The starting design was a 119-residue nanobody set against a YCII-related domain-containing protein from Spirosomataceae.

Target sequence: MTQYAIIANDATDENALERRTAARTEHLENIKKLKASDNFIKAAAMLNDNGDMCGSIMLMQFEDRAAFDQYLASEAYVTQNVWGEIKVQEVKVAPI

Starting design: EVQLLESGGGLVQPGGSLRLSCAASGRIFSTFTAAWFRQAPGKERELVSEIDKDGDTNYADSVKGRFTISRDNSKNTLYLQMNSLKPEDTAVYYCNAELKLVNSSLDYWGQGTLVTVSS

Here is the predicted structure of the unmutated complex.
């Protein structure tokens, strides 16, 4: 499998955190399915100076980039406009 | 898998109207930049119109005031209302959806629908 990092900043409008909160259940349910299919490695929420969630760091793995793109197009934080700027980087996760 | 399917093309007289539709198989038009492109025989594919996730629109100068892009996010459908059609609007029209990333993009295309404007 090929491994990918997502580094995504949430949108910067005043309602972005509310949208993240509303989308979080769907996001976590989809992660459970991805974990069961061995596509999910790890995730963390980014925090701002006030301790509020303001982005995501995710480590994922898929057969190829096309499979990753199918996941990303259906990601709850994409479809519900939680994330603004999204960076995707192929990575090699250390086996420790 | 994201799939885009255009419909509504056909033969129309100059000055006539058509409405194109593009149905998507996923919830993409609320977050992707949606666009119509066209390609006339022997010419390069050109942007006709686009609408971003915030509803901001752009139009090619050749279609401003005649064409209107819109979407219905509840039906996951993109539209192009084409009024005052001219023979130079004859082309295959393509639906496009793009999600820009920092250093790449997700980019989906339909198979096209033919619009012929002829007397």
């Amino acid at each position: 499998m090929t491994q990918y990092a997502i580094i995504a900043n949430d949108a910067t409008d005043e309602n972005a955190l509310e949208r993240r909160t509303a989308a979080r259940t769907e996001h976590l349910e989809n992660i459970k399915k991805l974990k069961a299919s061995d596509n999910f490695i790890k995730a963390a929420a980014m925090l701002n100076d006030n301790g509020d969630m303001c982005g995501s760091i995710m480590l994922m793995q898929f057969e190829d980039r096309a499979a990753f793109d199918q996941y990303l197009a259906s990601e709850a934080y994409v479809t519900q406009n939680v994330w603004g700027e999204i960076k995707v980087q192929e990575v090699k996760v250390a086996p420790i | 898998e994201v799939q885009l399917l255009e419909s509504g093309g056909g033969l129309v007289q100059p000055g006539g109207s058509l409405r194109l539709s593009c149905a998507a198989s996923g919830r993409i038009f609320s977050t992707f930049t949606a666009a119509w492109f066209r390609q006339a025989p022997g010419k390069e594919r050109e942007l006709v119109s686009e609408i971003d996730k915030d509803g901001d629109t752009n139009y090619a100068d050749s279609v401003k005031g005649r064409f209107t892009i819109s979407r219905d996010n509840s039906k996951n459908t993109l539209y192009l209302q084409m009024n005052s059609l001219k023979p130079e609007d004859t082309a295959v029209y393509y639906c496009n959806a793009e999600l820009k990333l920092v250093n790449s993009s997700l980019d989906y295309w339909g198979q096209g629908t033919l619009v012929t404007v002829s007397s």

Numbering runs sequentially along each chain, without an antibody scheme. All structures and outcomes here are computed predictions, untested by experiment.

The binder used two loops. In CDR1, Arg27 formed a salt bridge with target Glu26 and a hydrogen bond to Thr79, Ser30's backbone bonded to Asn81, Thr31 lay against Val78 and Thr79, and Phe32 rested on Ala73. In CDR3, Leu101 and Leu106 covered target residues including Leu72, Ala73, Ile86 and Val88. Val102 paired backbones with target Ile86, and Ser104 hydrogen-bonded to Arg65.

Each trial edited the parent sequence, meaning the best design up to that point.

## Trial 1

R27S with V102F reduced predicted binding, so the parent sequence stayed. Serine, short and uncharged, lost the salt bridge to target Glu26 and only grazed Thr79. Phe102 kept the backbone bond to target Ile86 but no longer nestled against that residue. Either loss could have mattered.

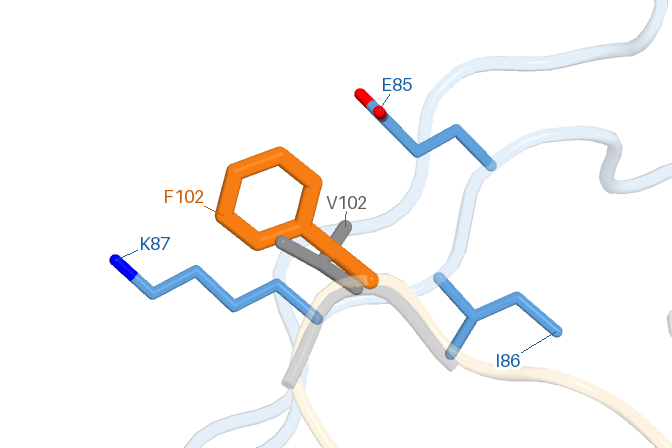
V102F beside target Glu85, Ile86 and Lys87, with the old side chain gray, the new one orange and target residues blue. These views use one predicted model apiece and draw its polar contacts as dashes; the text goes by what most predictions agree on, which may be fewer bonds.

## Trial 2

Computed binding went down with R27Y and T31I, and both were dropped. Tyr27 found no lasting partner, and Ile31 touched target Thr79 but not Val78. Ser30's bond to target Asn81 also vanished. A new contact between Asn103 and target Lys87 apparently could not offset the loosening of CDR1.

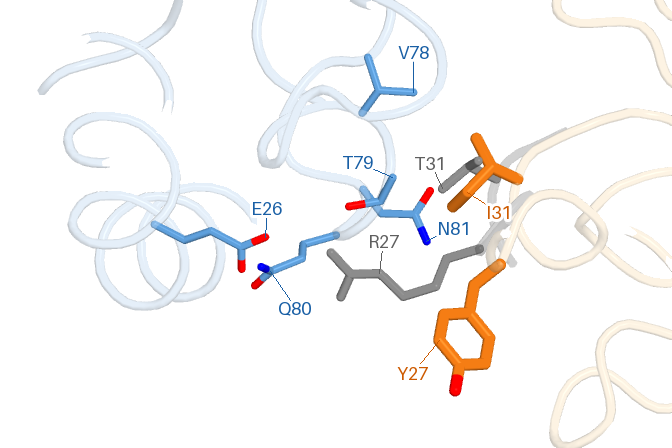
T31I and R27Y near target Glu26, Val78, Thr79 and Asn81.

## Trial 3

S30G and K53R improved predicted binding and entered the parent sequence. Gly30 preserved the bond to target Asn81, which needed only backbone atoms. In CDR2, Lys53 had merely brushed Asn81, whereas Arg53 hydrogen-bonded to the backbone of target Trp83. Arginine's longer reach and several donor groups plausibly helped, though the edits were not separated.

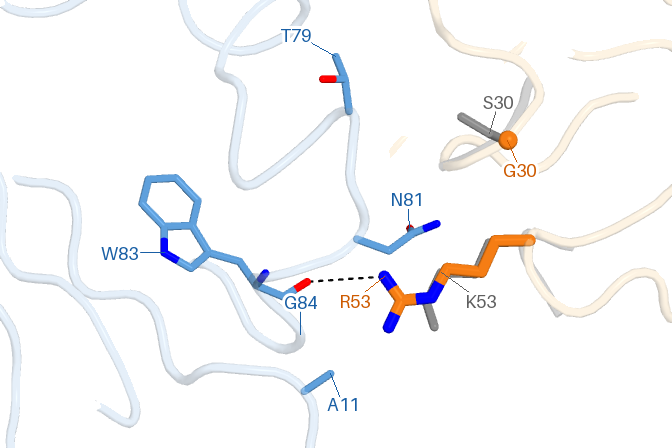
K53R and S30G near target Asn81, Trp83 and Gly84.

## Trial 4

With F32W and N103A, computed binding went down sharply, and neither was kept. Trp32 still lay on target Ala73, and Ala103 gave up only a faint touch on Lys87. Despite some new contacts, Thr31 lost the bonds it had in the parent to the target backbone at Val78 and Thr79, and Ser104 lost Arg65. The larger ring may have shifted the loops.

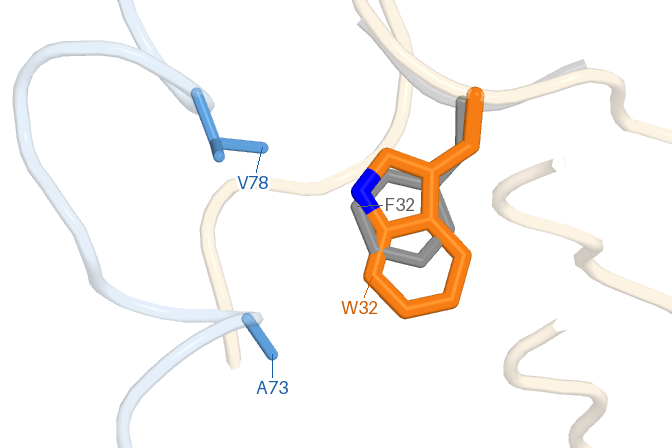
F32W beside target Ala73 and Val78.

## Trial 5

T31S and D52N came next, and predicted binding improved, making this the parent sequence. Ser31 sat against target Val78 and Thr79 without threonine's hydrogen bonds, while Asn52, like the aspartate before it, had no stable target contact. Arg53 settled onto target Asn81, but Arg27 eased off Thr79. These contacts did not clearly explain the gain.

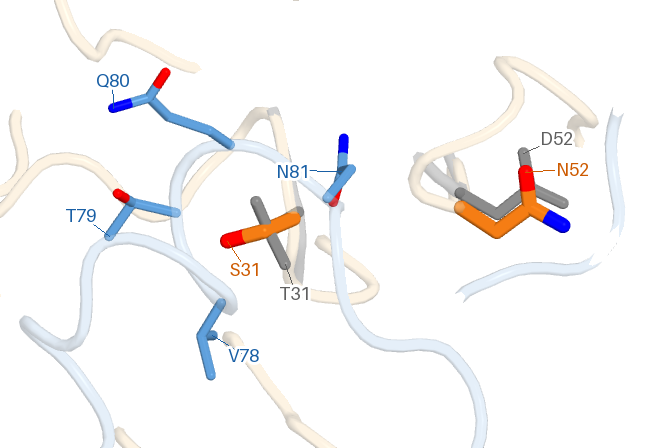
T31S and D52N with target Val78, Thr79 and Asn81.

## Trial 6

D56I and L106I left predicted binding essentially unchanged and were not adopted. Position 56 in CDR2 stayed clear of the target. Ile106, branched nearer its backbone than leucine, kept target Asp69 and Leu72 but missed Ala73. Leu99 gained target Leu72 as Leu101 lost Val88, perhaps an even trade.

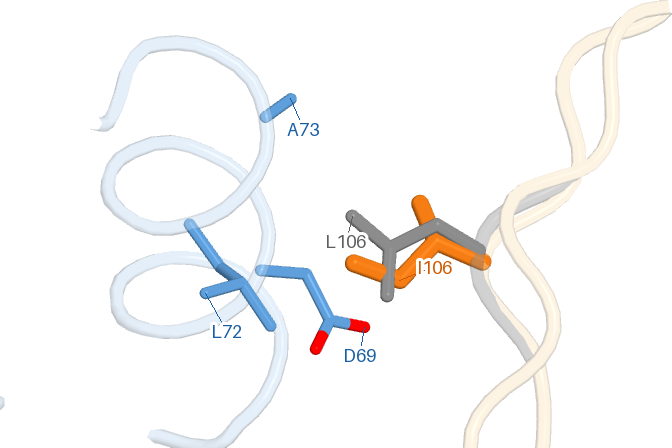
L106I beside target Asp69, Leu72 and Ala73.

## Trial 7

Pairing A34M with L106I reduced predicted binding greatly, so the parent sequence stood. Neither residue at CDR1 position 34 engaged the target, and Ile106 again missed Ala73. CDR1's contacts shifted around target Val78 and Thr79, and Arg53 drew close to target Arg19. Repulsion between those positive charges may have contributed.

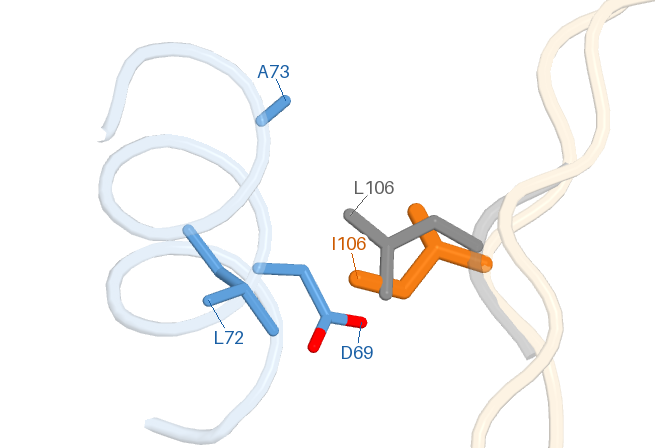
L106I and target Asp69, Leu72 and Ala73.

## Trial 8

Predicted binding was about the same after T57I and L106I, which were set aside. Position 57 in CDR2 made no lasting contact, and Tyr108 took up target Ala73 as Ile106 left it. Leu101 lost target Val88 and Ser104 lost Arg65. Two neutral results with L106I suggested that it alone did not cause the drop in trial 7.

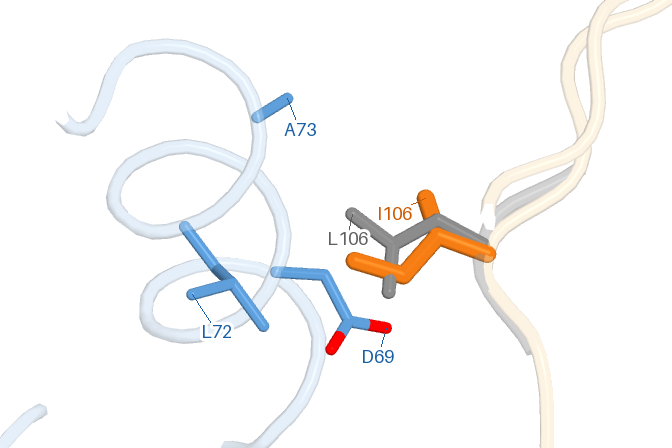
L106I against target Asp69, Leu72 and Ala73.

## Trial 9

R53V with V102S sent computed binding far down and was discarded. Val53, unable to donate a side-chain hydrogen bond, lost target Trp83 and scarcely reached Asn81. Ser102 kept the backbone pairing and added a bond to target Ile86, but lost Lys87. New contacts from Asn103 and Tyr108 evidently did not compensate.

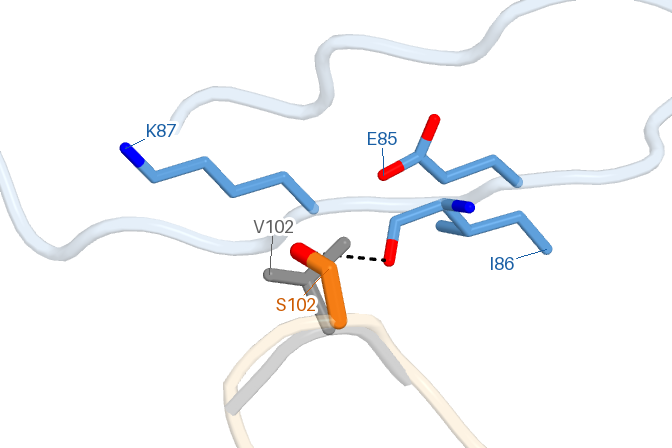
V102S beside target Glu85, Ile86 and Lys87.

## Trial 10

Computed binding went up with F29V and A34M, and both joined the parent sequence. Neither CDR1 position engaged the target before or after, yet Arg27 regained target Thr79 and Leu99 reached Leu72. The effect was probably indirect, through loop shape. Since A34M had fared poorly in trial 7, its effect may have depended on the accompanying edit.

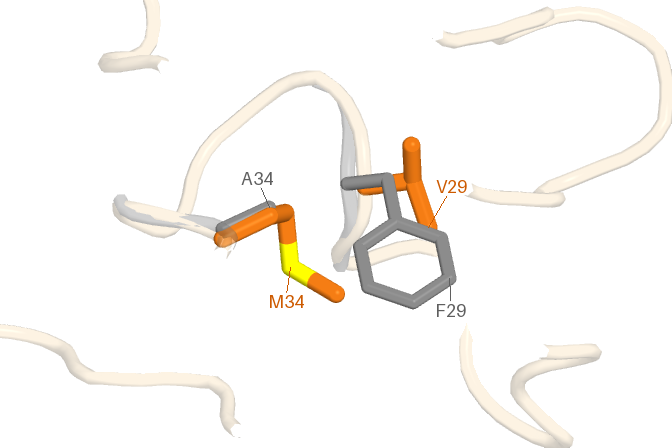
F29V and A34M, with no target residue close enough to draw.

## Trial 11

R27Q and L99M reduced predicted binding and were not retained. Met99 held target Leu72 and Val78 and added Ile86, extending the hydrophobic contact. Neutral Gln27, however, lost the salt bridge with target Glu26 and most of its contact with Thr79, making it the likelier cause.

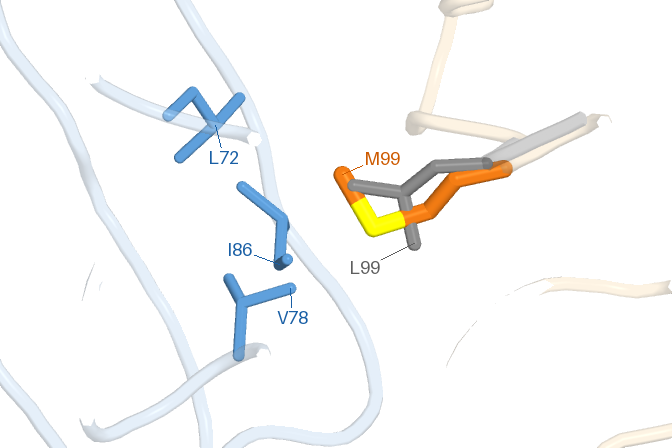
L99M among target Leu72, Val78 and Ile86.

## Trial 12

After R53S and L101I, computed binding went down, leaving the parent sequence in place. Ile101 met the same target residues as leucine: Leu72, Ile86 and Val88. Ser53 was presumably too short to reach target Trp83 and only skimmed Asn81. Ser104's bond to target Arg65 also disappeared.

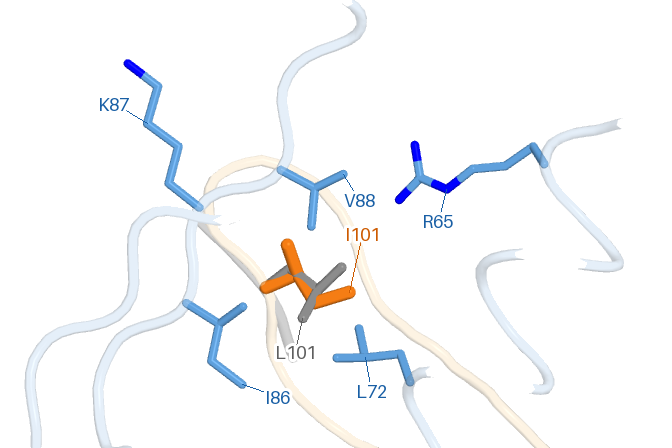
L101I among target Leu72, Ile86 and Val88.

## Trial 13

S31Y plus S104N reduced predicted binding steeply, and both were dropped. Tyr31 left target Thr79 for Val78, Asn81 and Trp83, bonding to the backbone of Trp83 and Gly84. Its bulk seemed to displace its neighbours: Gly30 and Arg53 lost contacts with target Asn81, Leu99 lost Val78, and Arg53 approached the like-charged Arg19. Asn104 also failed to keep the bond to target Arg65.

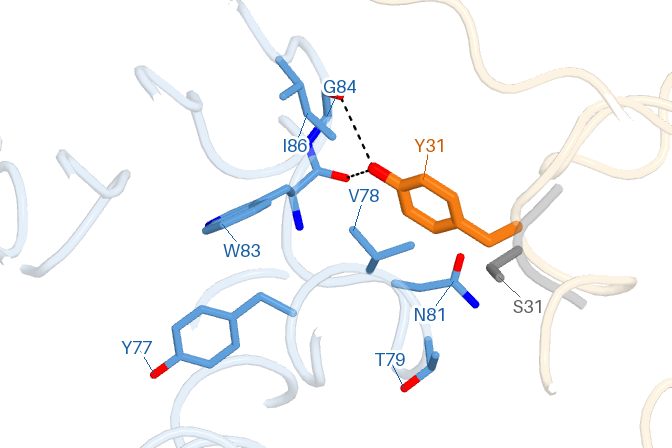
S31Y near target Val78, Thr79, Asn81, Trp83 and Gly84.

## Trial 14

R27H and L101E brought a large fall in computed binding and were not kept. His27, usually uncharged, made no salt bridge with target Glu26. Glu101 left target Leu72 and Val88 for Gly84 and a backbone bond with Ile86, while Leu106 lost Ala73. A charged side chain probably suited this hydrophobic patch poorly.

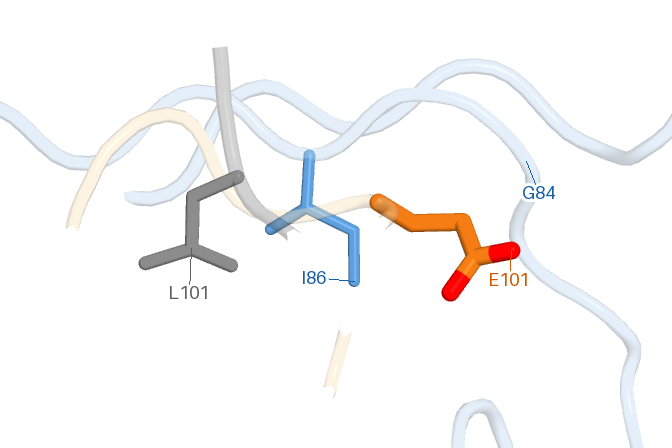
L101E near target Gly84 and Ile86, with the old binder laid onto the new pose.

## Trial 15

Predicted binding was reduced by R27D with Y108R, so the parent sequence remained. Asp27 carried the same charge as target Glu26 and could not pair with it. Arg108, like the tyrosine, only skirted the target. Leu99 gained target Ile86, but CDR3 lost contacts with Val88, Arg65 and Ala73.

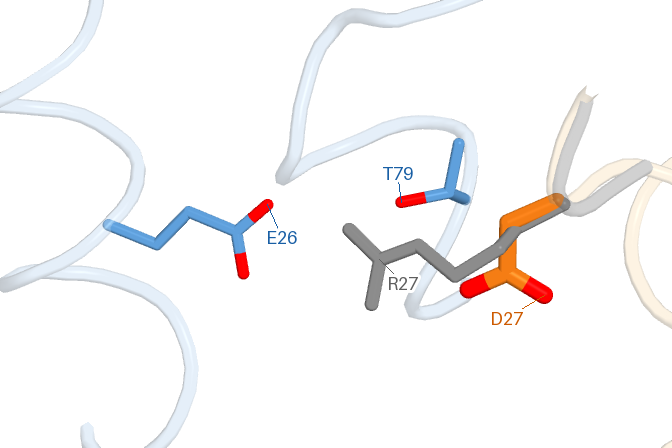
R27D near target Glu26 and Thr79.

## Trial 16

With F32Y and R53F, computed binding went down heavily, and neither was adopted. Tyr32 stayed on target Ala73 and added a bond to its backbone, but Phe53 had no side-chain donor for Trp83 and hardly met Asn81. Contacts with target Thr79, Leu72 and Val88 thinned too, suggesting a poorer overall fit.

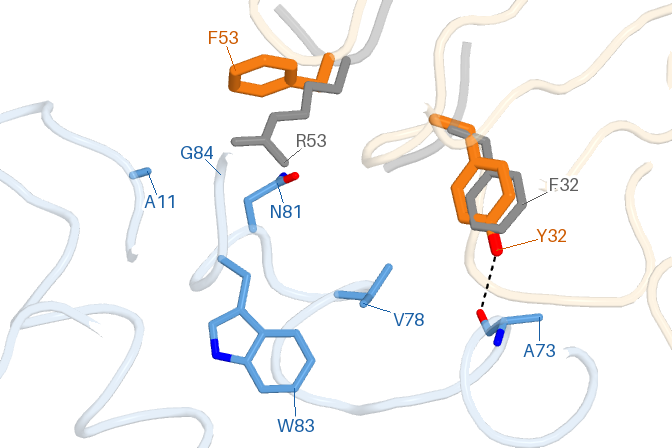
F32Y and R53F near target Ala73, Val78, Asn81 and Trp83.

## The resulting design

The best design came from trial 10 and carried F29V, S30G, T31S, A34M, D52N and K53R. Its predicted binding was greatly improved over the start, and its interface was modelled with confidence.

Final sequence: EVQLLESGGGLVQPGGSLRLSCAASGRIVGSFTMAWFRQAPGKERELVSEINRDGDTNYADSVKGRFTISRDNSKNTLYLQMNSLKPEDTAVYYCNAELKLVNSSLDYWGQGTLVTVSS

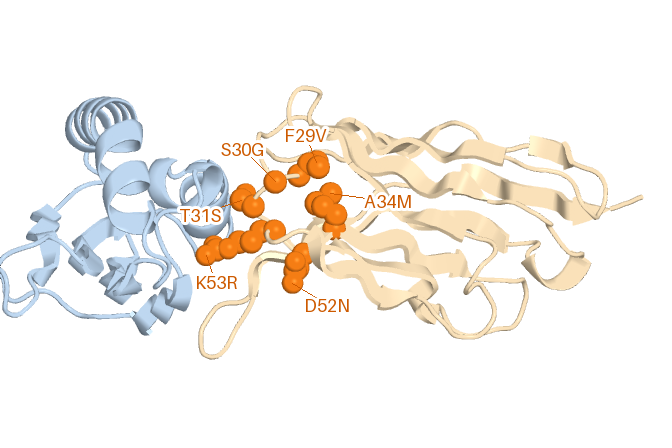
The final complex, with the target pale blue, the binder pale orange and side chains that differ from the start as orange spheres.

Because edits came in pairs, lessons about single positions remain inferences. The predictions favored arginine at binder position 27, facing target Glu26, and at 53, reaching Asn81 and the Trp83 backbone. Every design that replaced either arginine lost ground. Between them, they favored small residues at 30 and 31, against target Asn81 and Thr79, and phenylalanine at 32 over Ala73.

In CDR3, they favored aliphatic side chains at 99, 101 and 106 over target Leu72, Ala73, Val78, Ile86 and Val88. Val102 lay along the target strand with its backbone paired to Ile86, and Ser104 offered a small polar partner for Arg65.

The predictions argued against bulk at binder position 31, rings larger than phenylalanine at 32, charge at 101, and poses that brought Arg53 near target Arg19. An added hydrogen bond did not rescue designs that lost established contacts.